# Fitting a minibinder to an arrestin-like domain

The binder covered a surface made mostly of loops on its target, an arrestin-like N-terminal domain-containing protein from Planctomycetota. A long loop and the adjoining strand presented leucines, an isoleucine and aromatic rings, with charged and polar residues along the edges.

Target sequence: MDPLISIQPSEPAAVYRPGDRFECEYQIDAVEATEVQAVEASLLWYTEGKGEDDMGVHFFQRRTSYDAEDHDLRALHRFKTDMPRSPLSYDGLLFRIRWCVRVRVFLRRGRSLVAEQPIQLGPRLTHLNPEPAATAESTGA

The starting design was a minibinder of 67 residues, folded into three helices.

Starting sequence: NPFEEDIAELLEMVANMDDEGADEFIDILINIMDNLDDEDSEEQISLLRRAIRRIQEIQEERRRRRR

The two are predicted to dock like this:
């Protein structure tokens, strides 16, 4: 039976904005504690489609049994980071920019598993409302 | 034209970025454009060039209004 990796952003359906606090929990099940050697959690982006593949890692944390508070890497764990300014998520015809949380679990005998949870980084909302009175100052030039 | 909708969406995104965010986005677009296969589409290359140029124009317009 393969391990089960659960990934839960605190606001899973939200479109995050630059500077938002991102909080995420993850947990590992269906595996013995002694099988888990390390866990890596990342918040990252990557491109799909035309062009060369590209990626960037915004947040990274590696945990080993030495680092675990109760010596059990499988237990529910939370991390926090602030969403960056760029790149924004984008779903175009030529290419896509995708964001996800990735959790990779390293097991004994060189085995590993990975799970991903998509998230969205959208634009700031501060300039969505037009200014209603500005046109009166145009001189017609 | 399906690419016209993509352009409009890109420009709306940039209108809501600061200049540093827009600069980083332009770098991604340039990398994509430089690695397109020319055999695939002159239209796609032209689209990306126009998008980059328009983004730069938005940034310049913002700088003039702040001054």
């Amino acid at each position: 039976m393969d391990p089960l990796i659960s990934i839960q952003p605190s606001e899973p359906a939200a479109v995050y904005r630059p500077g938002d606090r991102f909080e995420c929990e993850y947990q590992i099940d269906a595996v013995e504690a002694t099988e888990v050697q390390a866990v890596e959690a990342s918040l990252l982006w990557y491109t799909e489609g035309k062009g060369e593949d590209d990626m960037g890692v915004h947040f990274f944390q590696r945990r080993t049994s030495y680092d675990a508070e109760d010596h059990d890497l499988r237990a529910l764990h939370r991390f926090k980071t602030d969403m960056p300014r760029s790149p924004l998520s984008y779903d175009g015809l030529l290419f896509r920019i995708r964001w996800c949380v990735r959790v990779r679990v390293f097991l004994r005998r060189g085995r590993s598993l990975v799970a991903e949870q998509p998230i969205q980084l959208g634009p700031r909302l501060t300039h969505l409302n037009p200014e209603p009175a500005a046109t009166a100052e145009s001189t017609g030039a | 034209n399906p690419f016209e909708e993509d352009i409009a969406e890109l420009l709306e995104m940039v209108a809501n970025m600061d200049d540093e965010g827009a600069d980083e986005f332009i770098d991604i677009l340039i990398n994509i454009m430089d690695n397109l296969d020319d055999e695939d589409s002159e239209e796609q290359i032209s689209l990306l060039r126009r998008a980059i140029r328009r983004i730069q124009e938005i940034q310049e317009e913002r700088r003039r209004r702040r001054r």

Each mutant was made from the running best, initially this design, and compared with it. All structures were computed models, and the binding outcomes were predictions drawn from them rather than measurements.

## The faces of the first and second helices

The first mutation examined was E20→D, and predicted binding was essentially unaffected by it. E20, in the binder's second helix, had no steady partner, whereas the shorter aspartate lay against target R85 and formed a salt bridge with it. The charge pair brought no evident benefit, perhaps because water competes well for such groups. The starting design was retained.

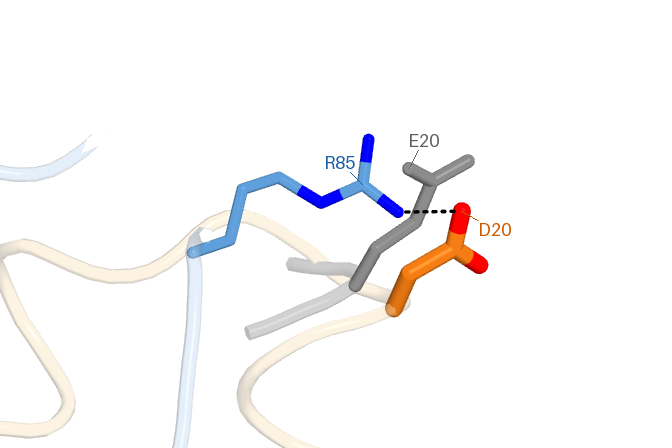
E20→D beside target R85, with the old side chain in gray, the new one in orange and the target residue in blue. These views use one predicted model apiece and draw its polar contacts as dashes; some don't hold up in repeat predictions, and the text doesn't count them.

In the E9→A + L10→F mutant, the binder's modelled hold on the target was about the same. Position 9 of the first helix made no lasting contact in either form. L10 had rested against target Y90, and phenylalanine kept that contact while also reaching target F95. The site seemed to tolerate a larger hydrophobic side chain, but neither mutation was carried forward.

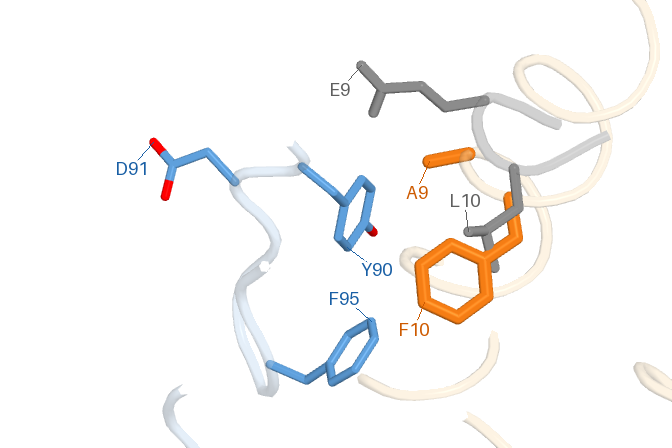
E9→A + L10→F with target Y90, D91 and F95.

P2→K + I28→M + Q44→E was predicted to leave binding roughly unchanged. Lysine met target L93 as proline had, and E44 settled against target L94, which glutamine had only brushed. M28 kept target W45 but exchanged target I97 for T47. The binder shifted, gaining a backbone hydrogen bond from N16 to target R85 and losing the salt bridge from D18 to that arginine. Gains and losses may have cancelled, and the mutant was set aside.

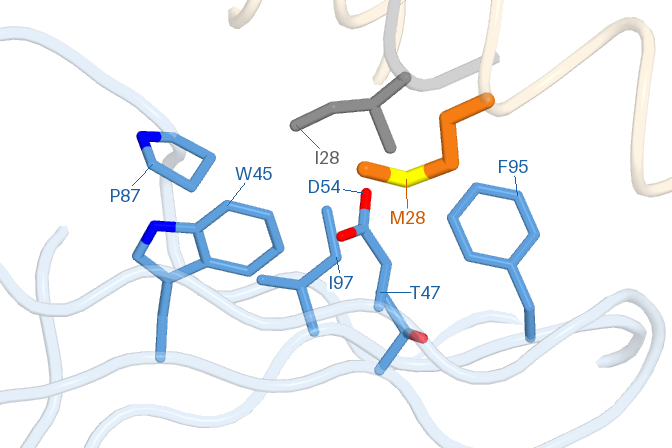
I28→M among target W45, T47, F95 and I97.

According to the model, A15→T + I32→D + N35→Y likely diminished binding. A15 had no steady contact, but I32 had lain against target K50 and F95, and N35 against target G51 and E52. The mutant could not be placed reliably, so its contacts were unknown. A carboxylate beside the nonpolar ring of F95 was a plausible cost, although the other mutations may have contributed. None was kept.

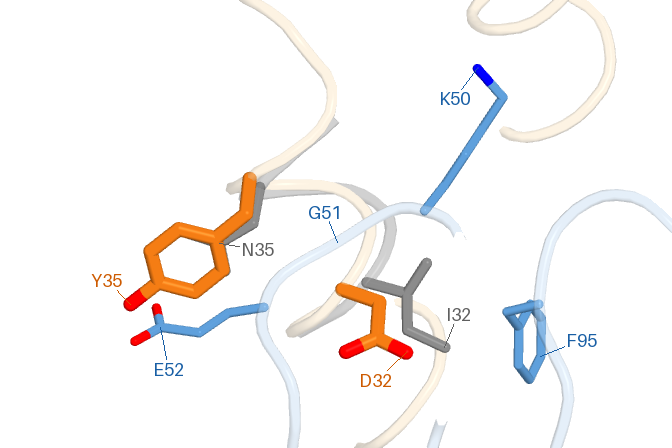
I32→D + N35→Y near target K50, G51, E52 and F95.

## The amino terminus and the first connecting loop

After M17→D, the modelled interface was plausibly less stable. M17, in the loop joining the binder's first two helices, had covered target L88, and the aspartate mutant had no dependable bound arrangement. A short, charged side chain was probably a poor substitute for flexible, nonpolar methionine against a leucine. M17 stayed.

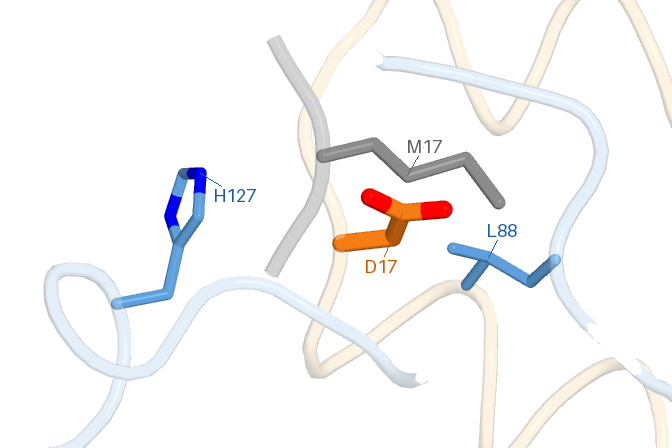
M17→D with target L88 and H127.

F3→I + E9→R gave what was predicted to be a better binder than the running best. F3 had touched target L93 and L94, while isoleucine in this model touched only L94. Position 9 still lacked a steady partner, and binder L48 lost its contact with target L94. These contacts did not explain the gain, and neither mutation could be credited alone. Both entered the running best.

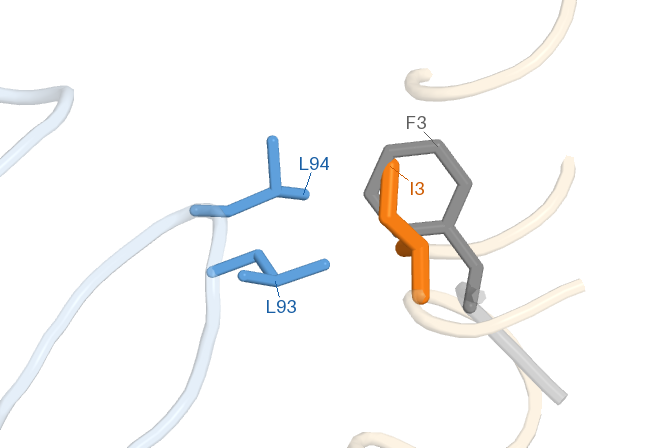
F3→I beside target L93 and L94.

Next came D18→W + G21→A + E24→N, which greatly enhanced predicted binding. Binder D18 had formed a salt bridge with target R85, whereas tryptophan lay against target P18, R85 and R124. Its broad ring is well suited to covering proline and the long side chains of arginines. G21 had scarcely reached target S86, but the methyl group of alanine fitted against both S86 and L88. Position 24 traded a hydrogen bond to target S86 for packing against P87.

Nearby, binder N16 gained contact with target P123, a hydrogen bond to T126 and a backbone-to-backbone hydrogen bond with R124. The whole turn appeared to sit more closely on the target, and the three mutations were carried forward together.

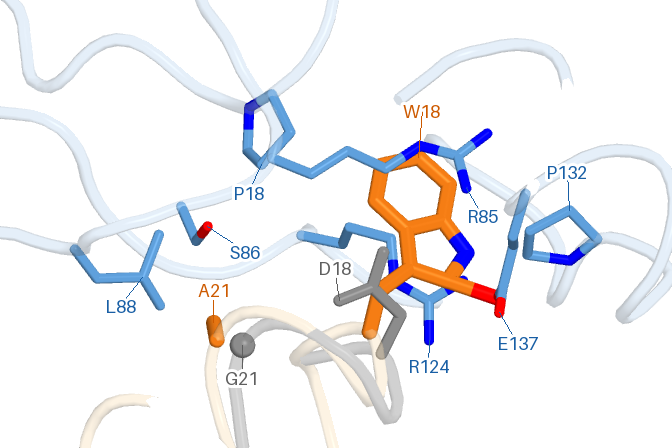
D18→W + G21→A, with the old binder laid onto the new pose, among target P18, R85, S86, L88 and R124.

In the I7→Y + W18→D + D40→E mutant, the computed hold on the target was much weaker. I7 had grazed target Y90, but tyrosine found no steady partner, and position 40 had none before or after. D18 recovered the salt bridge to target R85 at the expense of the tryptophan's packing. The binder shifted, losing the backbone hydrogen bonds from N16 to target R124 and from D6 to target Y90. Removal of the ring was a likely contributor, and the running best stood.

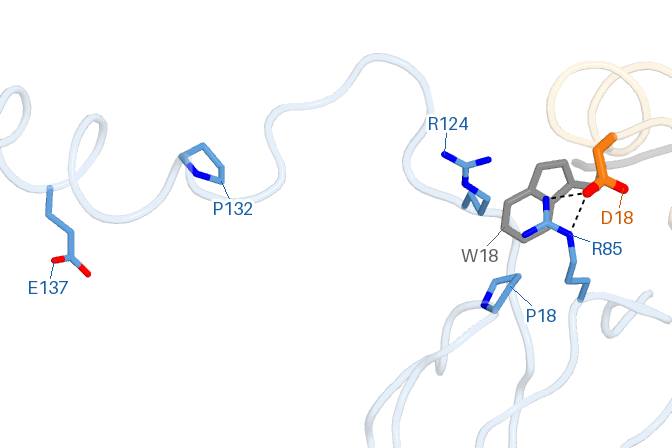
W18→D with target P18, R85 and R124.

## The hydrophobic patch and its borders

In the computational screen, I32→V was predicted to strengthen binding. Valine preserved the isoleucine's contacts with target K50 and F95 and added target L94. Binder D37 also gained a salt bridge to K50, and binder L48 returned to L94. Trimming a carbon while keeping a nonpolar, branched side chain may have let this end of the second helix settle more snugly. V32 joined the running best.

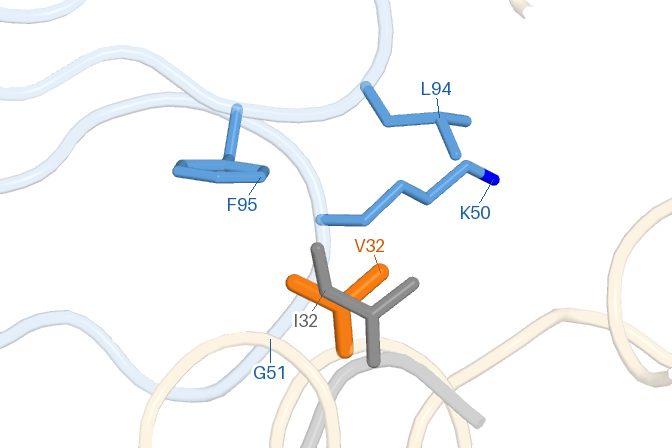
I32→V among target K50, G51, L94 and F95.

By the model's account, W18→D + A51→L likely diminished binding greatly. Binder position 51, in the third helix, had no steady target contact with either side chain. Aspartate again replaced packing across target P18, R85 and R124 with a salt bridge to R85, and binder I3 came away from target L93 and L94. The result again suggested that a charge pair could not replace the ring, although L51 might have disturbed the binder internally. Both mutations were dropped.

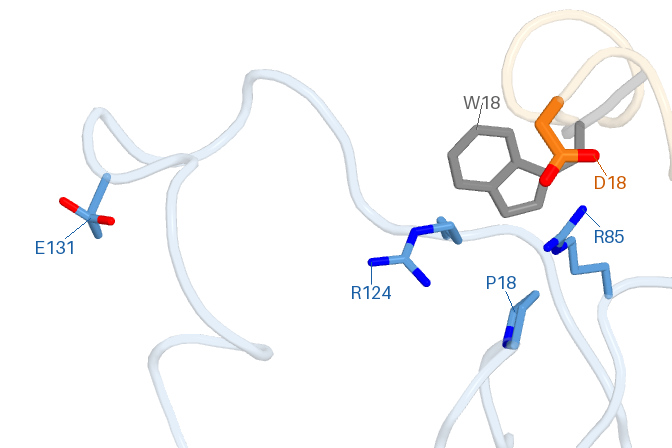
W18→D near target P18, R85, R124 and E131.

The predicted interface after L10→N + R65→K was plausibly far less stable. L10 had leaned on target Y90, R65 had no steady partner, and the mutant yielded no trustworthy complex. Since phenylalanine had been tolerated at position 10, the likeliest explanation was that a small, polar amide could not supply the hydrophobic surface that suited the tyrosine ring. The running best was unchanged.

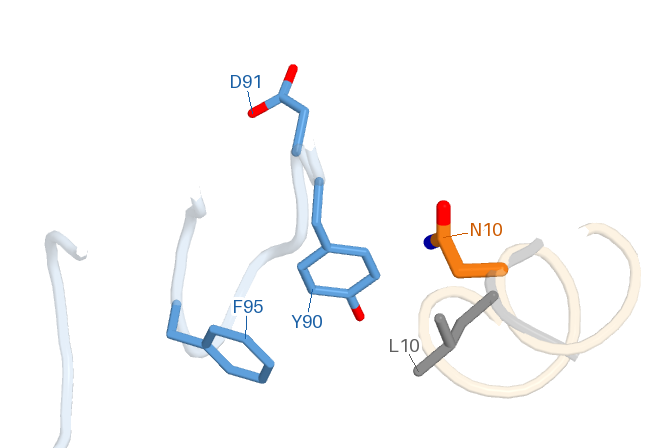
L10→N with target Y90, D91 and F95.

F25→W + I28→L + D40→Y produced what was expected to be a far poorer binder than the running best. F25 had nestled among target L88, Y90, F95 and I97, with I28 alongside it against F95 and I97. D40 had made no lasting contact. No reliable placement emerged for the mutant. A bulkier ring and a differently branched neighbour may have spoiled a close fit despite remaining hydrophobic. The mutant was discarded.

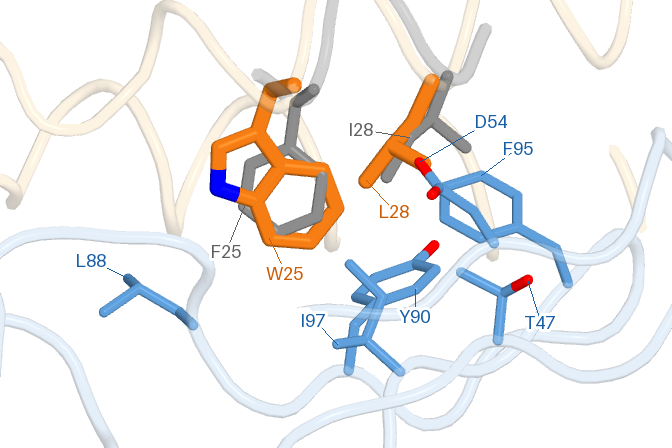
F25→W + I28→L among target L88, Y90, F95 and I97.

## The turn facing target L88 and R124

When M13→V + M17→I + A21→E was examined, predicted binding was diminished. The shorter V13 lost the methionine's contact with target L88, while I17 kept L88 and added target P123. E21 left target S86, retained L88 and reached target P18 and R124, hydrogen bonding to the arginine's backbone. The binder shifted, and N16 lost its own backbone bond to R124. Glutamate may have been too large for the space alanine had filled. None of the mutations was adopted.

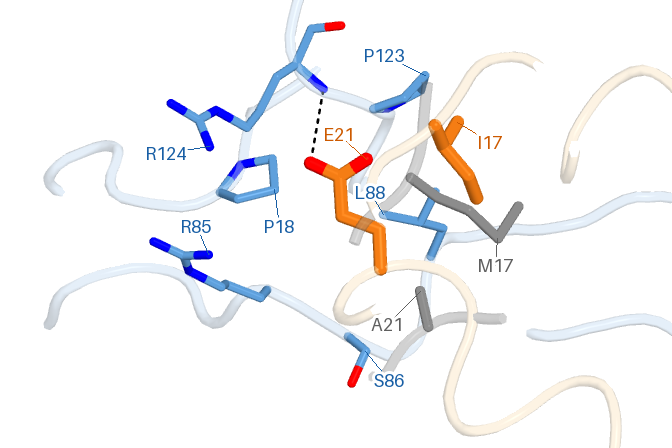
M17→I + A21→E near target P18, S86, L88, P123 and R124.

In the N16→G + W18→D + N31→V mutant, the binder's predicted hold was weaker. G16 kept the backbone bond to target R124 but lost the asparagine's contacts with target P123 and T126. D18 again offered only a salt bridge to target R85. V31 lay against target G51 and E52 but could not reproduce the hydrogen bond from N31 to the E52 backbone. Any of these losses could have mattered, and the contacts did not explain why the decline was milder than in the earlier W18→D mutants. The running best was retained.

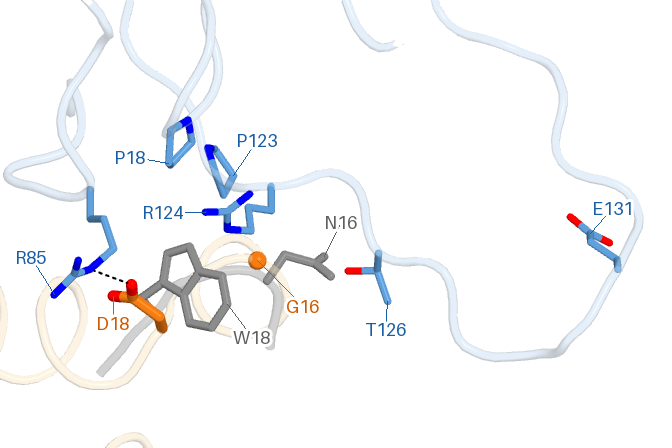
N16→G + W18→D with target P18, R85, P123, R124 and T126.

N16→G + A21→S was predicted to weaken binding sharply. This time G16 merely grazed target R124, retaining none of the asparagine's hydrogen bonds. S21 made a backbone hydrogen bond with target S86 in place of alanine's packing on S86 and L88. The binder moved, and W18 came off target P18 and R85. A more flexible backbone and a more polar side chain, flanking the loop, may together have unseated it. Neither was kept.

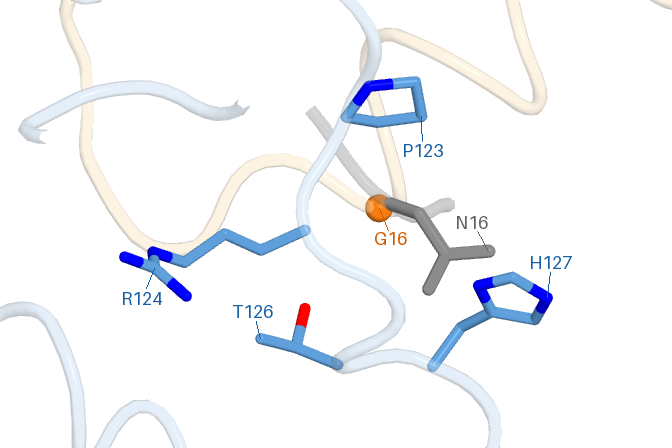
N16→G beside target P123, R124, T126 and H127.

## The second and third helices

The model indicated that L29→T + R66→N likely reduced binding by a wide margin. L29 had pressed against target F95, which threonine hardly reached. R66 had only skimmed target T135 and E137, and asparagine made no steady contact. Binder N16 also lost its backbone bond to target R124, and V32 parted from target L94. Poorer hydrophobic cover of F95 seemed the likelier cause, though it was not isolated. The pair was set aside.

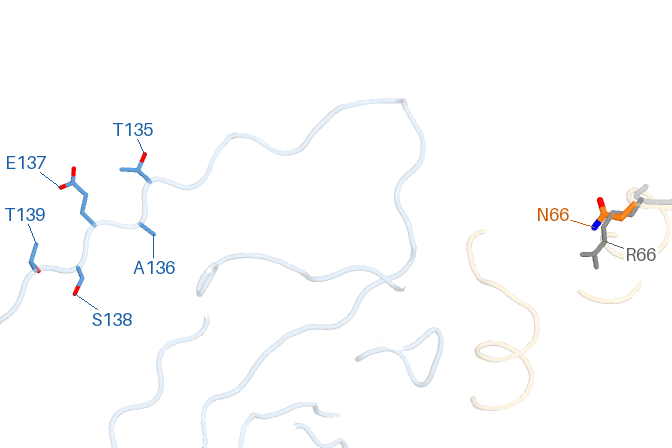
R66→N near target T135, A136 and E137.

After L47→T, the computed interface was plausibly less stable. Neither residue at this position in the binder's third helix had a steady target partner. Contacts changed elsewhere, with binder I3 leaving target L93 and D6 packing against it, but these gave no clear explanation. Threonine favors helices less than leucine does and may have altered the binder's own structure. L47 stayed.

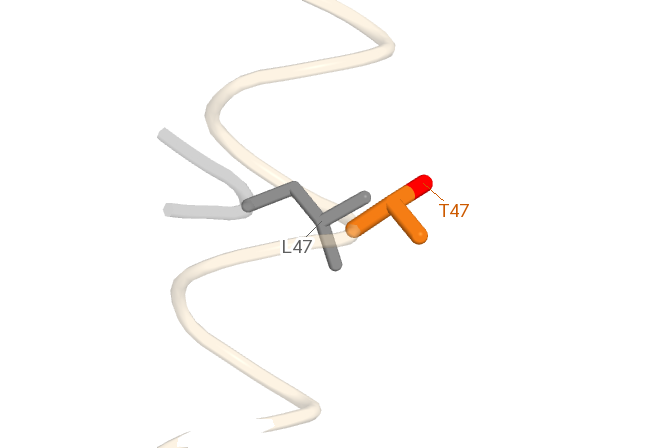
L47→T in the binder, with no target residue close enough to be drawn.

F25→L gave a binder predicted to be much poorer than the running best. Phenylalanine had spanned target L88, Y90, F95 and I97, whereas leucine made only a glancing contact with I97. Binder A21 also lost target S86 and L88, and N16 lost its backbone bond to target R124. Together with the earlier tryptophan-containing mutant, this single mutation suggested that the site required a particular size and shape as well as hydrophobicity. F25 was retained.

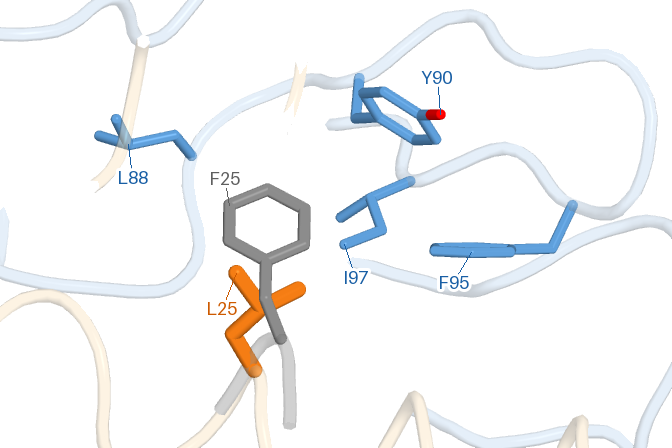
F25→L among target L88, Y90, F95 and I97.

## The interface as a whole

The best design overall carried F3→I + E9→R + D18→W + G21→A + E24→N + I32→V. It was predicted to bind far better than the starting design, and its interface was modelled with confidence.

Final sequence: NPIEEDIARLLEMVANMWDEAADNFIDILINVMDNLDDEDSEEQISLLRRAIRRIQEIQEERRRRRR

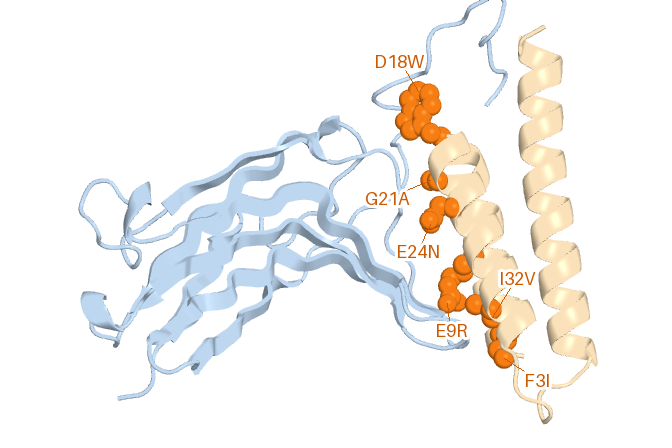
The final complex, with the target in pale blue, the binder in pale orange and side chains that differ from the start as orange spheres.

The predictions favored closely fitted nonpolar side chains over the target's hydrophobic patch. Binder F25 lay at its centre, supported by L10 on target Y90, M13 and M17 on target L88, and I28, L29 and V32 on target F95. Valine was preferred to isoleucine at position 32. At one edge, binder P2 and I3 covered target L93, while D6 hydrogen bonded to the same loop.

At the other edge, the favored combination was a broad aromatic ring at binder position 18 against target P18, R85 and R124, a small nonpolar residue at 21, and an asparagine at 16 bonded to target R124 and T126. The evidence for these came from grouped mutations.

The predictions disfavored mutants that placed polar or charged side chains at binder positions 10, 17, 21, 29 or 32, put glycine at 16, exchanged W18 for aspartate or changed the size of F25. They also favored keeping leucine over threonine at binder position 47, even though it made no steady contact with the target.